# A helical minibinder against a Streptomyces carboxypeptidase-like regulatory domain

The starting design was an 86-residue helical minibinder lying across the strands and loops of a carboxypeptidase-like regulatory domain-containing protein from Streptomyces scopuliridis. All structures and binding effects described here were computed, not measured.

Target sequence: MSPAASPAGRSIVSAVHGYVRTSEGEPVSAAVVTPVTSDGRQLDRVESLAGGSYLLSAPATGSYLLAASTEGRDARPQAVVIGEAPLVHDLVLEQMRSDPVKRG

Starting binder: SRIERVLELIKEIDYEEFKERVKEFAKRYKLENMSARELEALLLAIFKKIAKKKGKGKEELERLARILERMSEKEKRAVIKKVIEN

Here is the predicted structure of the unmutated complex.
């Protein structure tokens, strides 16, 4: 692996960090966070860690949509602007559909 | 201590490169203006970038994240100060 970025790119920390949790406030590990560029291209996804934290590296500054999901839960896509310094952004996953037991 | 545990993790991946990247960031941004959560994000982002180069990542990053999650702002700033000053 070789760095393709310019020397100035070594000082840039274009990243998003936050916590993934349920609407009830519980942390969600192994949730999938997918960055989507402004032209709709999906980039490599990351998974939330133990404790619910995630760290997403962006290839460039700019506007992104963050899609987030786990089994049975997702979040409305979240618009973020990622600059040269780290952004803090938490994600809340809501339940997508009722469990059959809940309906019965 | 939590500070010492973080410094040990930084040494395991590459202390000198971590120090260099923190110093480079500090030339452009005033660290005193950053929130505790922004400082956490900075430390994790730099660590991840270096760990990835060394073929390390998920386990080491997770250990760091667990420690930082429980650290106070003062402790996070102490880590940065120690890294910059040795």

Binder helix 2 and the following loop lay against target S11, V13 and the E84 to P86 loop. Helix 3 crossed target H17, Y19, L55 and V88, and helix 4 reached target L49 and A50. Each trial was made from the baseline, the best design up to that point.

## Helices 3 and 4 against the target's strands

Trial 1 combined E38T and K58R. Binder E38 had grazed target V88, and K58 had no steady partner. The pair came out ahead in the prediction and became the baseline. T38 brushed target P86 and V88, while R58 formed a salt bridge with target E47. That bridge, perhaps helped by arginine's reach, was the likelier source of the gain, though neither replacement was tested alone.

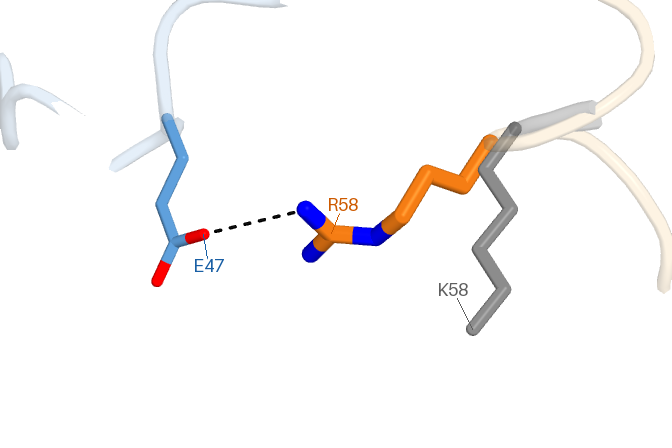
K58R near target E47, with the old side chain in gray, the new one in orange and the target in blue. Each close-up shows one of several predicted models, with close polar atoms joined by dashes; a bond that most other predictions lack is treated as absent in the text.

Trial 2 tried A41V, where the alanine sat against target H17 and P86, and R58Y, at the bridge to target E47. The predicted loss was large, and no reliable binding pose emerged. Valine may have crowded a tight spot, and tyrosine lacks the charge for the bridge.

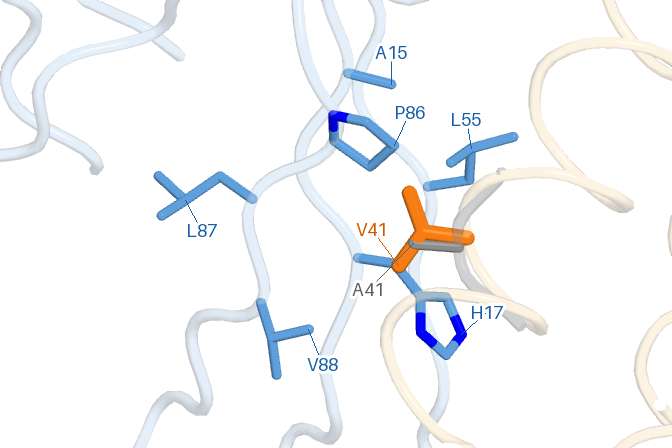
A41V among target H17, L55, P86 and V88.

In trial 3, the replacements were L42A, L44I and E62I. Binder L42 had rested on target V13 and P86, and L44 on target H17 and L55. E62 had lain against target L49 and A50, hydrogen bonding to the latter's backbone. The set was predicted to be very damaging and could not be placed with confidence. Reduced nonpolar packing and a missing hydrogen bond were both plausible causes.

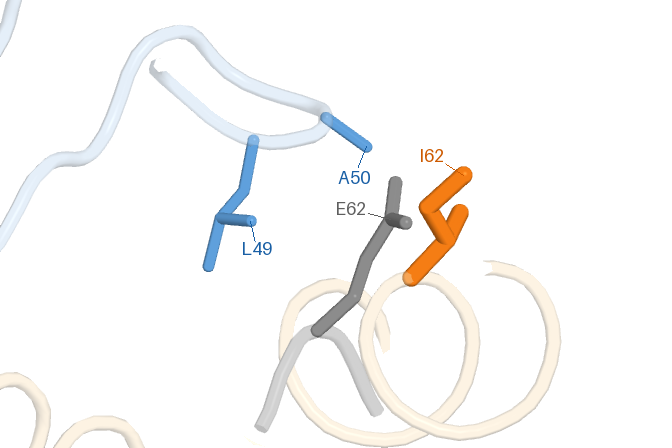
E62I beside target L49 and A50.

## Helix 2 and the loop that follows it

Trial 4 brought together E20D, F25L and R37I. Binder E20 had paired with target R10, and F25 had covered target V13, A85 and P86. R37 had lain on target Y19 and V88 and bridged to D90. The modelled interaction got much weaker. D20 had no steady contact, L25 kept only target V13, and I37 touched target H17, Y19 and V88 without the bridge. The design probably missed both the ring's breadth and the charge pairing.

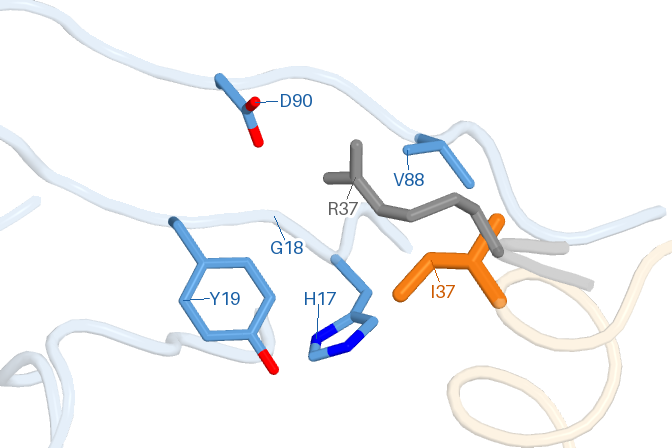
R37I with target H17, Y19, V88 and D90.

Trial 5 made E20M and F25N, again changing the partner of target R10 and the ring over target V13, A85 and P86. It came out far behind in the prediction. M20 found no lasting partner, N25 only skimmed target I12 and V13, and binder R28 let go of target S11. A small polar amide was presumably poor cover for this nonpolar patch.

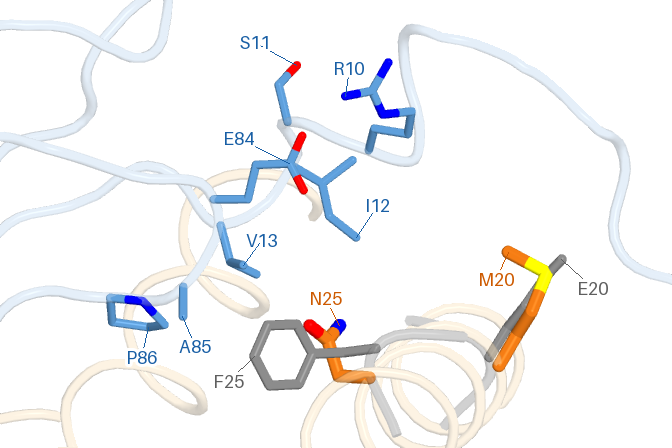
F25N and E20M near target R10, V13, A85 and P86.

For trial 6, R21I altered an arginine close to the like-charged target R10, and F25Y added a hydroxyl to the ring on target V13, A85 and P86. The result was a predicted loss. I21 lay on target S11, while Y25 hydrogen bonded to the backbone of target V13 and E84 but left P86. Binder R28 lost its bond to target S11, so the new bonds may have come at the cost of the surrounding fit.

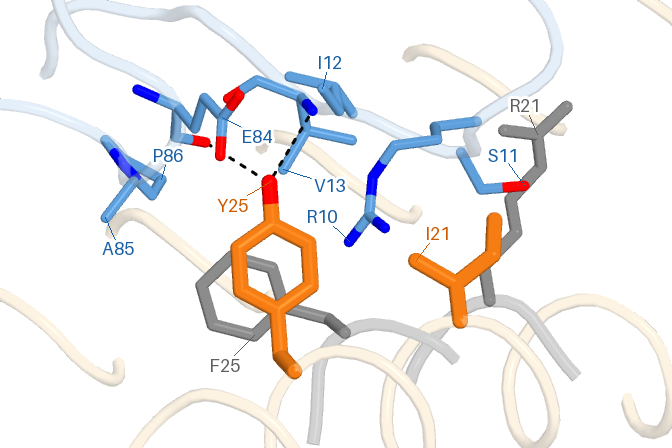
F25Y and R21I near target R10, S11, V13 and E84.

Trial 7 combined E20D, Y29H and K54R. Binder E20 had bridged to target R10, Y29 had hydrogen bonded to target E84 and packed against it and A85, and K54 had no steady contact. The combination was predicted to be advantageous, and all three entered the baseline. H29 stayed on target E84 and bonded to the backbone of target S11. D20 only brushed target R10, but binder E17 took up that bridge, and R54 stayed free. The new backbone bond may have helped, though no replacement could be credited alone.

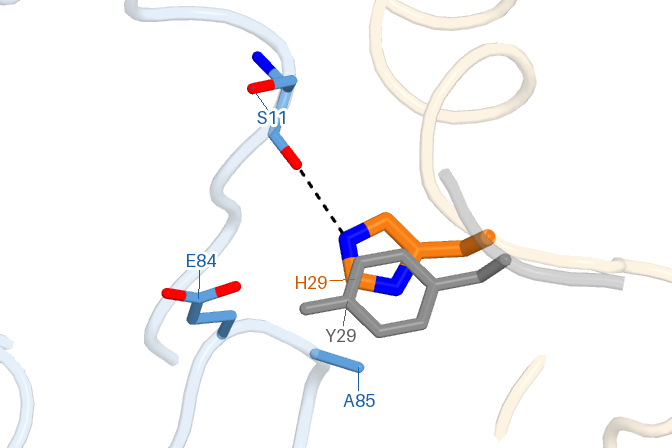
Y29H with target S11, E84 and A85.

## Helix 4 and the patch around target L49

Trial 8 paired L61K with E62Y. Both original residues had packed on target L49, and E62 had also touched target A50 and bonded to its backbone. The modelled interaction got weaker. K61 made no steady contact, Y62 kept only target L49, and binder R58 lost its bridge to target E47. Giving up both nonpolar packing and a backbone bond probably loosened helix 4.

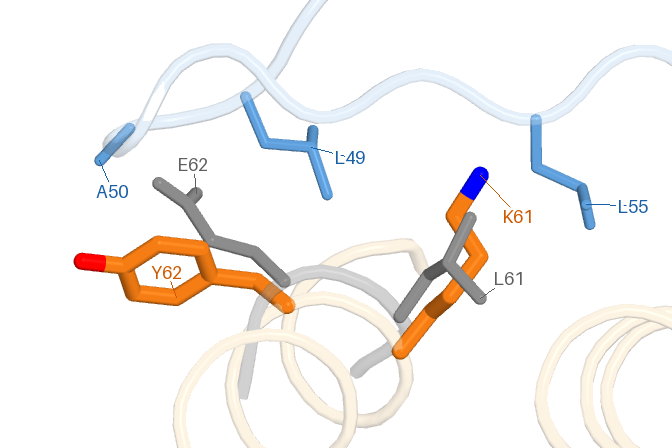
E62Y and L61K near target L49, A50 and L55.

Trial 9 tested R37K with L61K. The arginine had rested on target V88 and bridged to D90, and the leucine had rested on target L49. A large predicted loss followed. The pose shifted, neither lysine held a contact, and binder L44 came off target L55. Positive charge alone apparently did not reproduce what R37 provided, although L61K may have shared the blame.

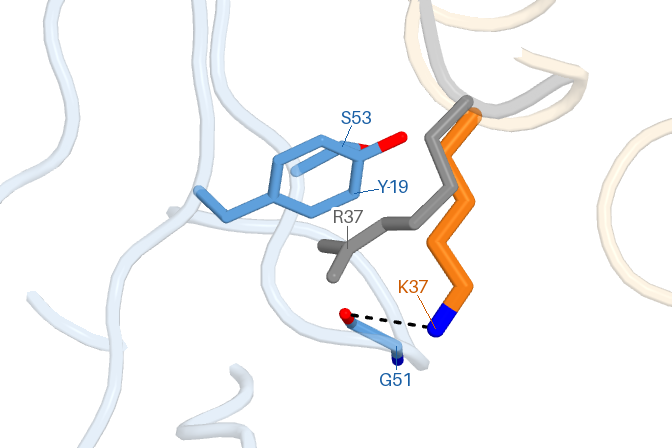
R37K with target Y19, G51 and S53, the old binder laid onto the new pose.

In trial 10, T38E and A65V changed two marginal contacts, the threonine's with target P86 and V88 and the alanine's with target L49 and S53. They were predicted to be tolerated, with no real change, and the baseline stayed. E38 remained peripheral. V65 packed on target L49 and binder E69 bonded to target Y19, but packing on target L55 and A50 was reduced elsewhere, perhaps cancelling any benefit.

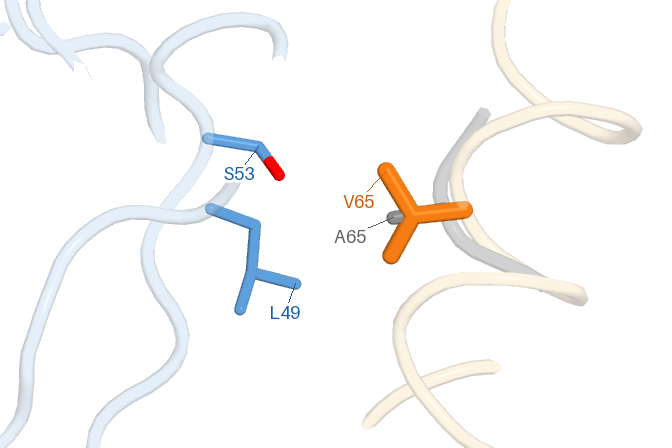
A65V beside target L49 and S53.

Trial 11 joined H29N to R58Y. Binder H29 had touched target E84 and bonded to the S11 backbone. R58 had bridged to target E47, bonded to the S48 backbone and lain on L49. This design fell behind in the prediction. N29 merely grazed target S11 and A85, and Y58 grazed target L49, so the loss of polar anchors at both sites was the likely reason.

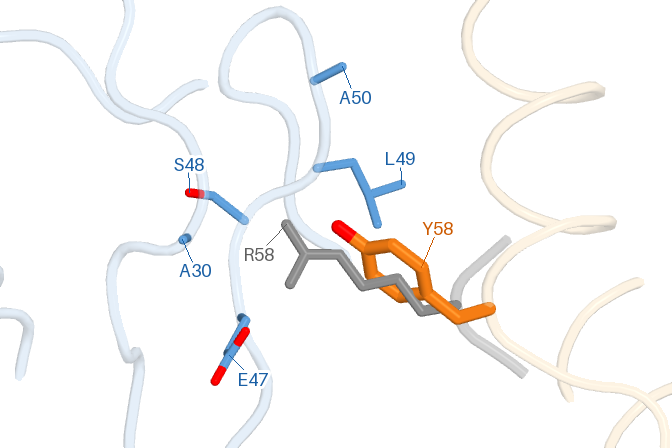
R58Y near target E47, S48 and L49.

## The edge at target R10 and S11

Trial 12 introduced E17R, R28L and R58E. Binder E17 had bridged to target R10, R28 had hydrogen bonded to target S11, and R58 had held target E47, S48 and L49. The set was predicted to be damaging. R17 and E58 had no stable contacts, and L28 touched target S11 without bonding. Both charge reversals put like charges where salt bridges had been, which probably contributed.

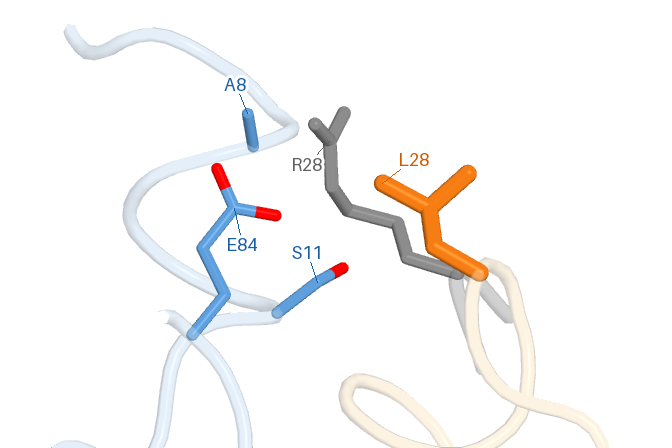
R28L with target A8, S11 and E84.

Trial 13 combined F25N, at the ring on target V13, A85 and P86, with L44F, at the leucine on target H17 and L55. The modelled interaction weakened. N25 left its patch for target S11 and the R10 backbone, while F44 kept the leucine's partners and added target L49. Binder E17 and R28 lost their polar links. The extra packing at 44 apparently could not make up for changes along helix 2.

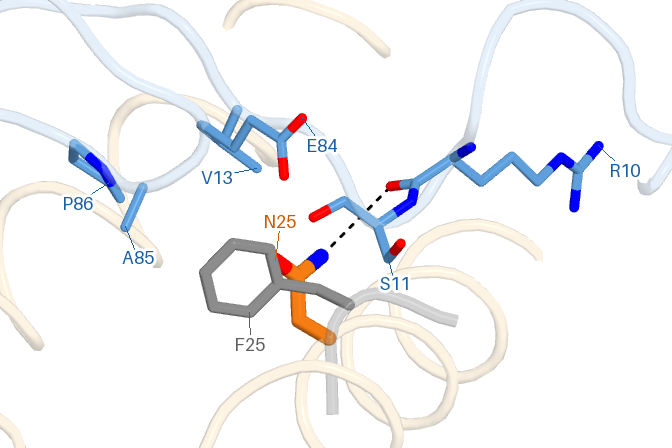
F25N near target R10, S11, V13 and P86.

Trial 14 made R28D and E62I, at residues that had hydrogen bonded to target S11 and the target A50 backbone, respectively. The prediction showed a loss. D28 scarcely reached target S11, I62 kept only target L49, and contacts with target R10, P86 and Y19 dropped away elsewhere. Aspartate was probably too short, and isoleucine's side chain cannot hydrogen bond.

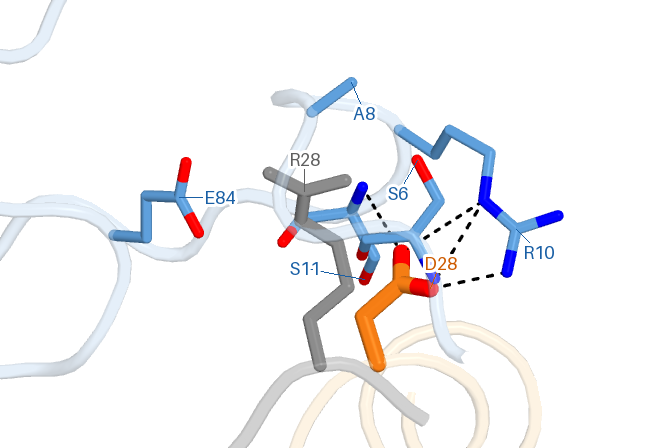
R28D near target R10, S11 and E84.

## Helix 3 across target H17 and V88

Trial 15 comprised R28H, A41S and E69T. Binder R28 had bonded to target S11, A41 had sat on target H17 and P86, and E69 had brushed target Y19 and G51. The modelled interaction became much weaker. H28 touched target S11 without the bond. S41 and T69 gained hydrogen bonds to target H17 and Y19, respectively, yet binder L44 and A45 left target L55. Even serine may have been enough to unseat helix 3, though its effect was not isolated.

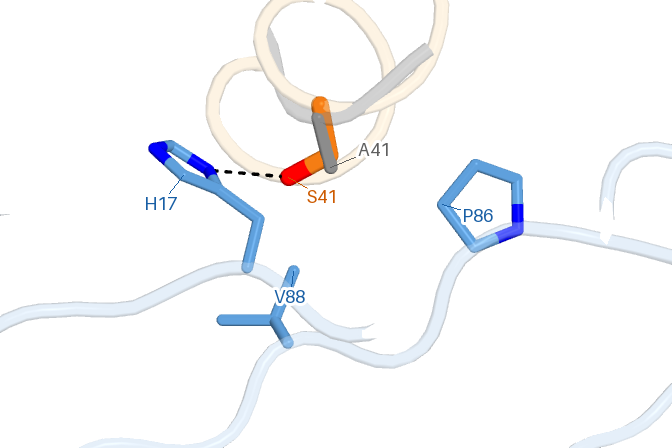
A41S with target H17, P86 and V88.

Trial 16 paired T38E, at the light contact with target P86 and V88, with E40M, where glutamate had lain on target H17 and bonded to Y19. The design came out about level in the prediction and was not carried forward. E38 stayed marginal, and M40 kept target H17 without the Y19 bond. That bond seemed dispensable, perhaps because binder R37 now packed on target Y19.

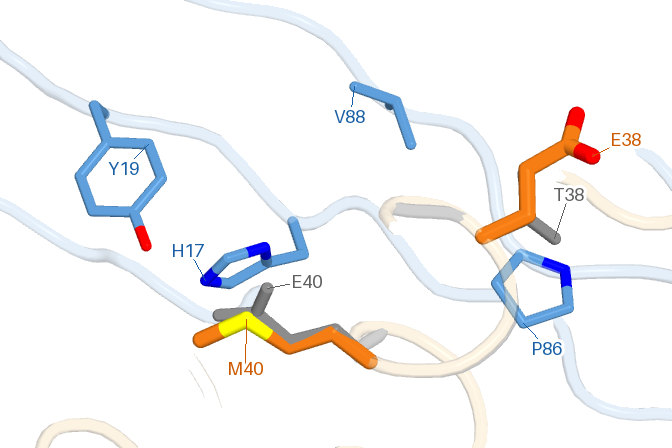
E40M and T38E near target H17, Y19, P86 and V88.

Trial 17 tried R21V, A41I and K48M. Binder R21 had lain against target R10 and A41 against target H17 and P86, while K48 had packed on target L55 and bonded to its backbone. The predicted loss was severe, with no trustworthy pose. Crowding at 41 would fit the valine and serine trials, but methionine also could not supply lysine's hydrogen bond.

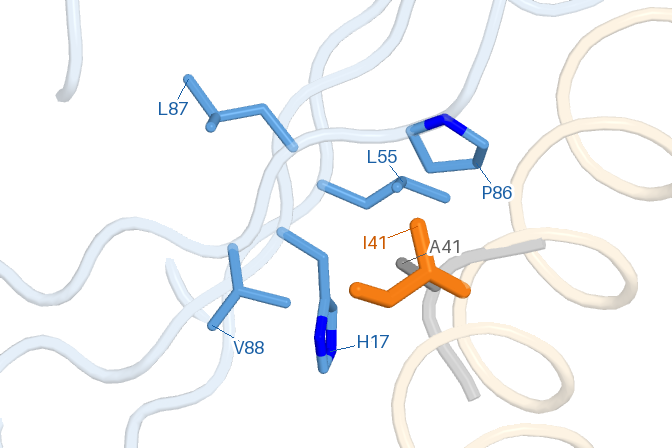
A41I among target H17, L55, P86 and V88.

Trial 18 combined R21W, at the arginine against target R10, with R37E, at the arginine on target V88 and D90. It finished far behind in the prediction. W21 spread over target G9, R10 and V13, while E37 kept target V88 but lost the bridge. Placing an acid near target D90 probably outweighed any added packing.

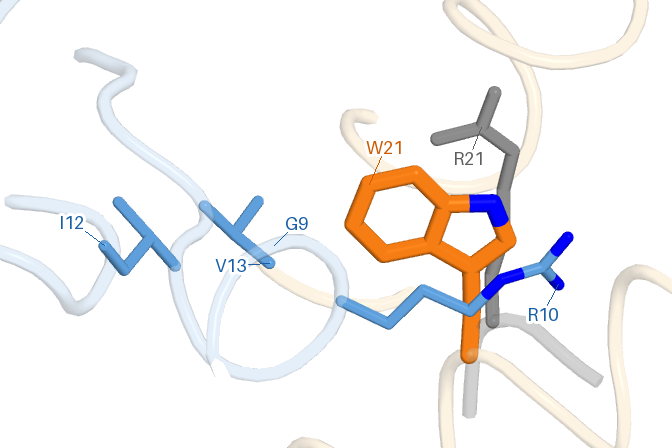
R21W with target G9, R10, I12 and V13.

## What this target wants from a binder

The best design was the baseline from trial 7, carrying E20D, Y29H, E38T, K54R and K58R. It came out ahead of the start in the prediction, with a confidently modelled interface.

Final binder: SRIERVLELIKEIDYEEFKDRVKEFAKRHKLENMSARTLEALLLAIFKKIAKKRGKGREELERLARILERMSEKEKRAVIKKVIEN

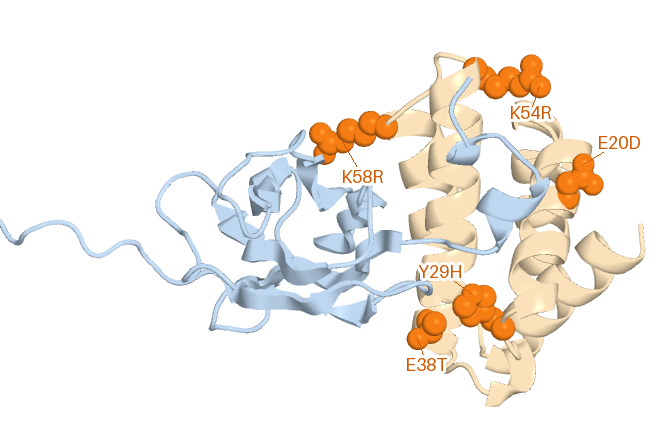
The final complex, with the target in pale blue, the binder in pale orange and the side chains that differ from the start as orange spheres.

Because replacements always came in groups, the preferences at single positions are inferences. The predictions favored a close-fitting nonpolar center on the binder: phenylalanine at 25 over target V13, A85 and P86, alanine at 41 against target H17 and P86, and leucines at 42, 44 and 61 on target V13, L55 and L49, respectively.

Around it, they favored binder arginines at 37 and 58 for target D90 and E47, and an acidic side chain, E17 in the final design, for target R10. Binder R28 and H29 supplied hydrogen bonds to target S11, and K48 and E62 to the backbone of target L55 and A50. Binder positions 38, 40 and 65 tolerated the changes tried.

The predictions argued against enlarging binder residue 41, exchanging the phenylalanine at 25, reversing the charges in salt bridges, or trading the hydrogen bonds at 28 and 62 for packing alone. New contacts brought no predicted gain when these anchors were given up.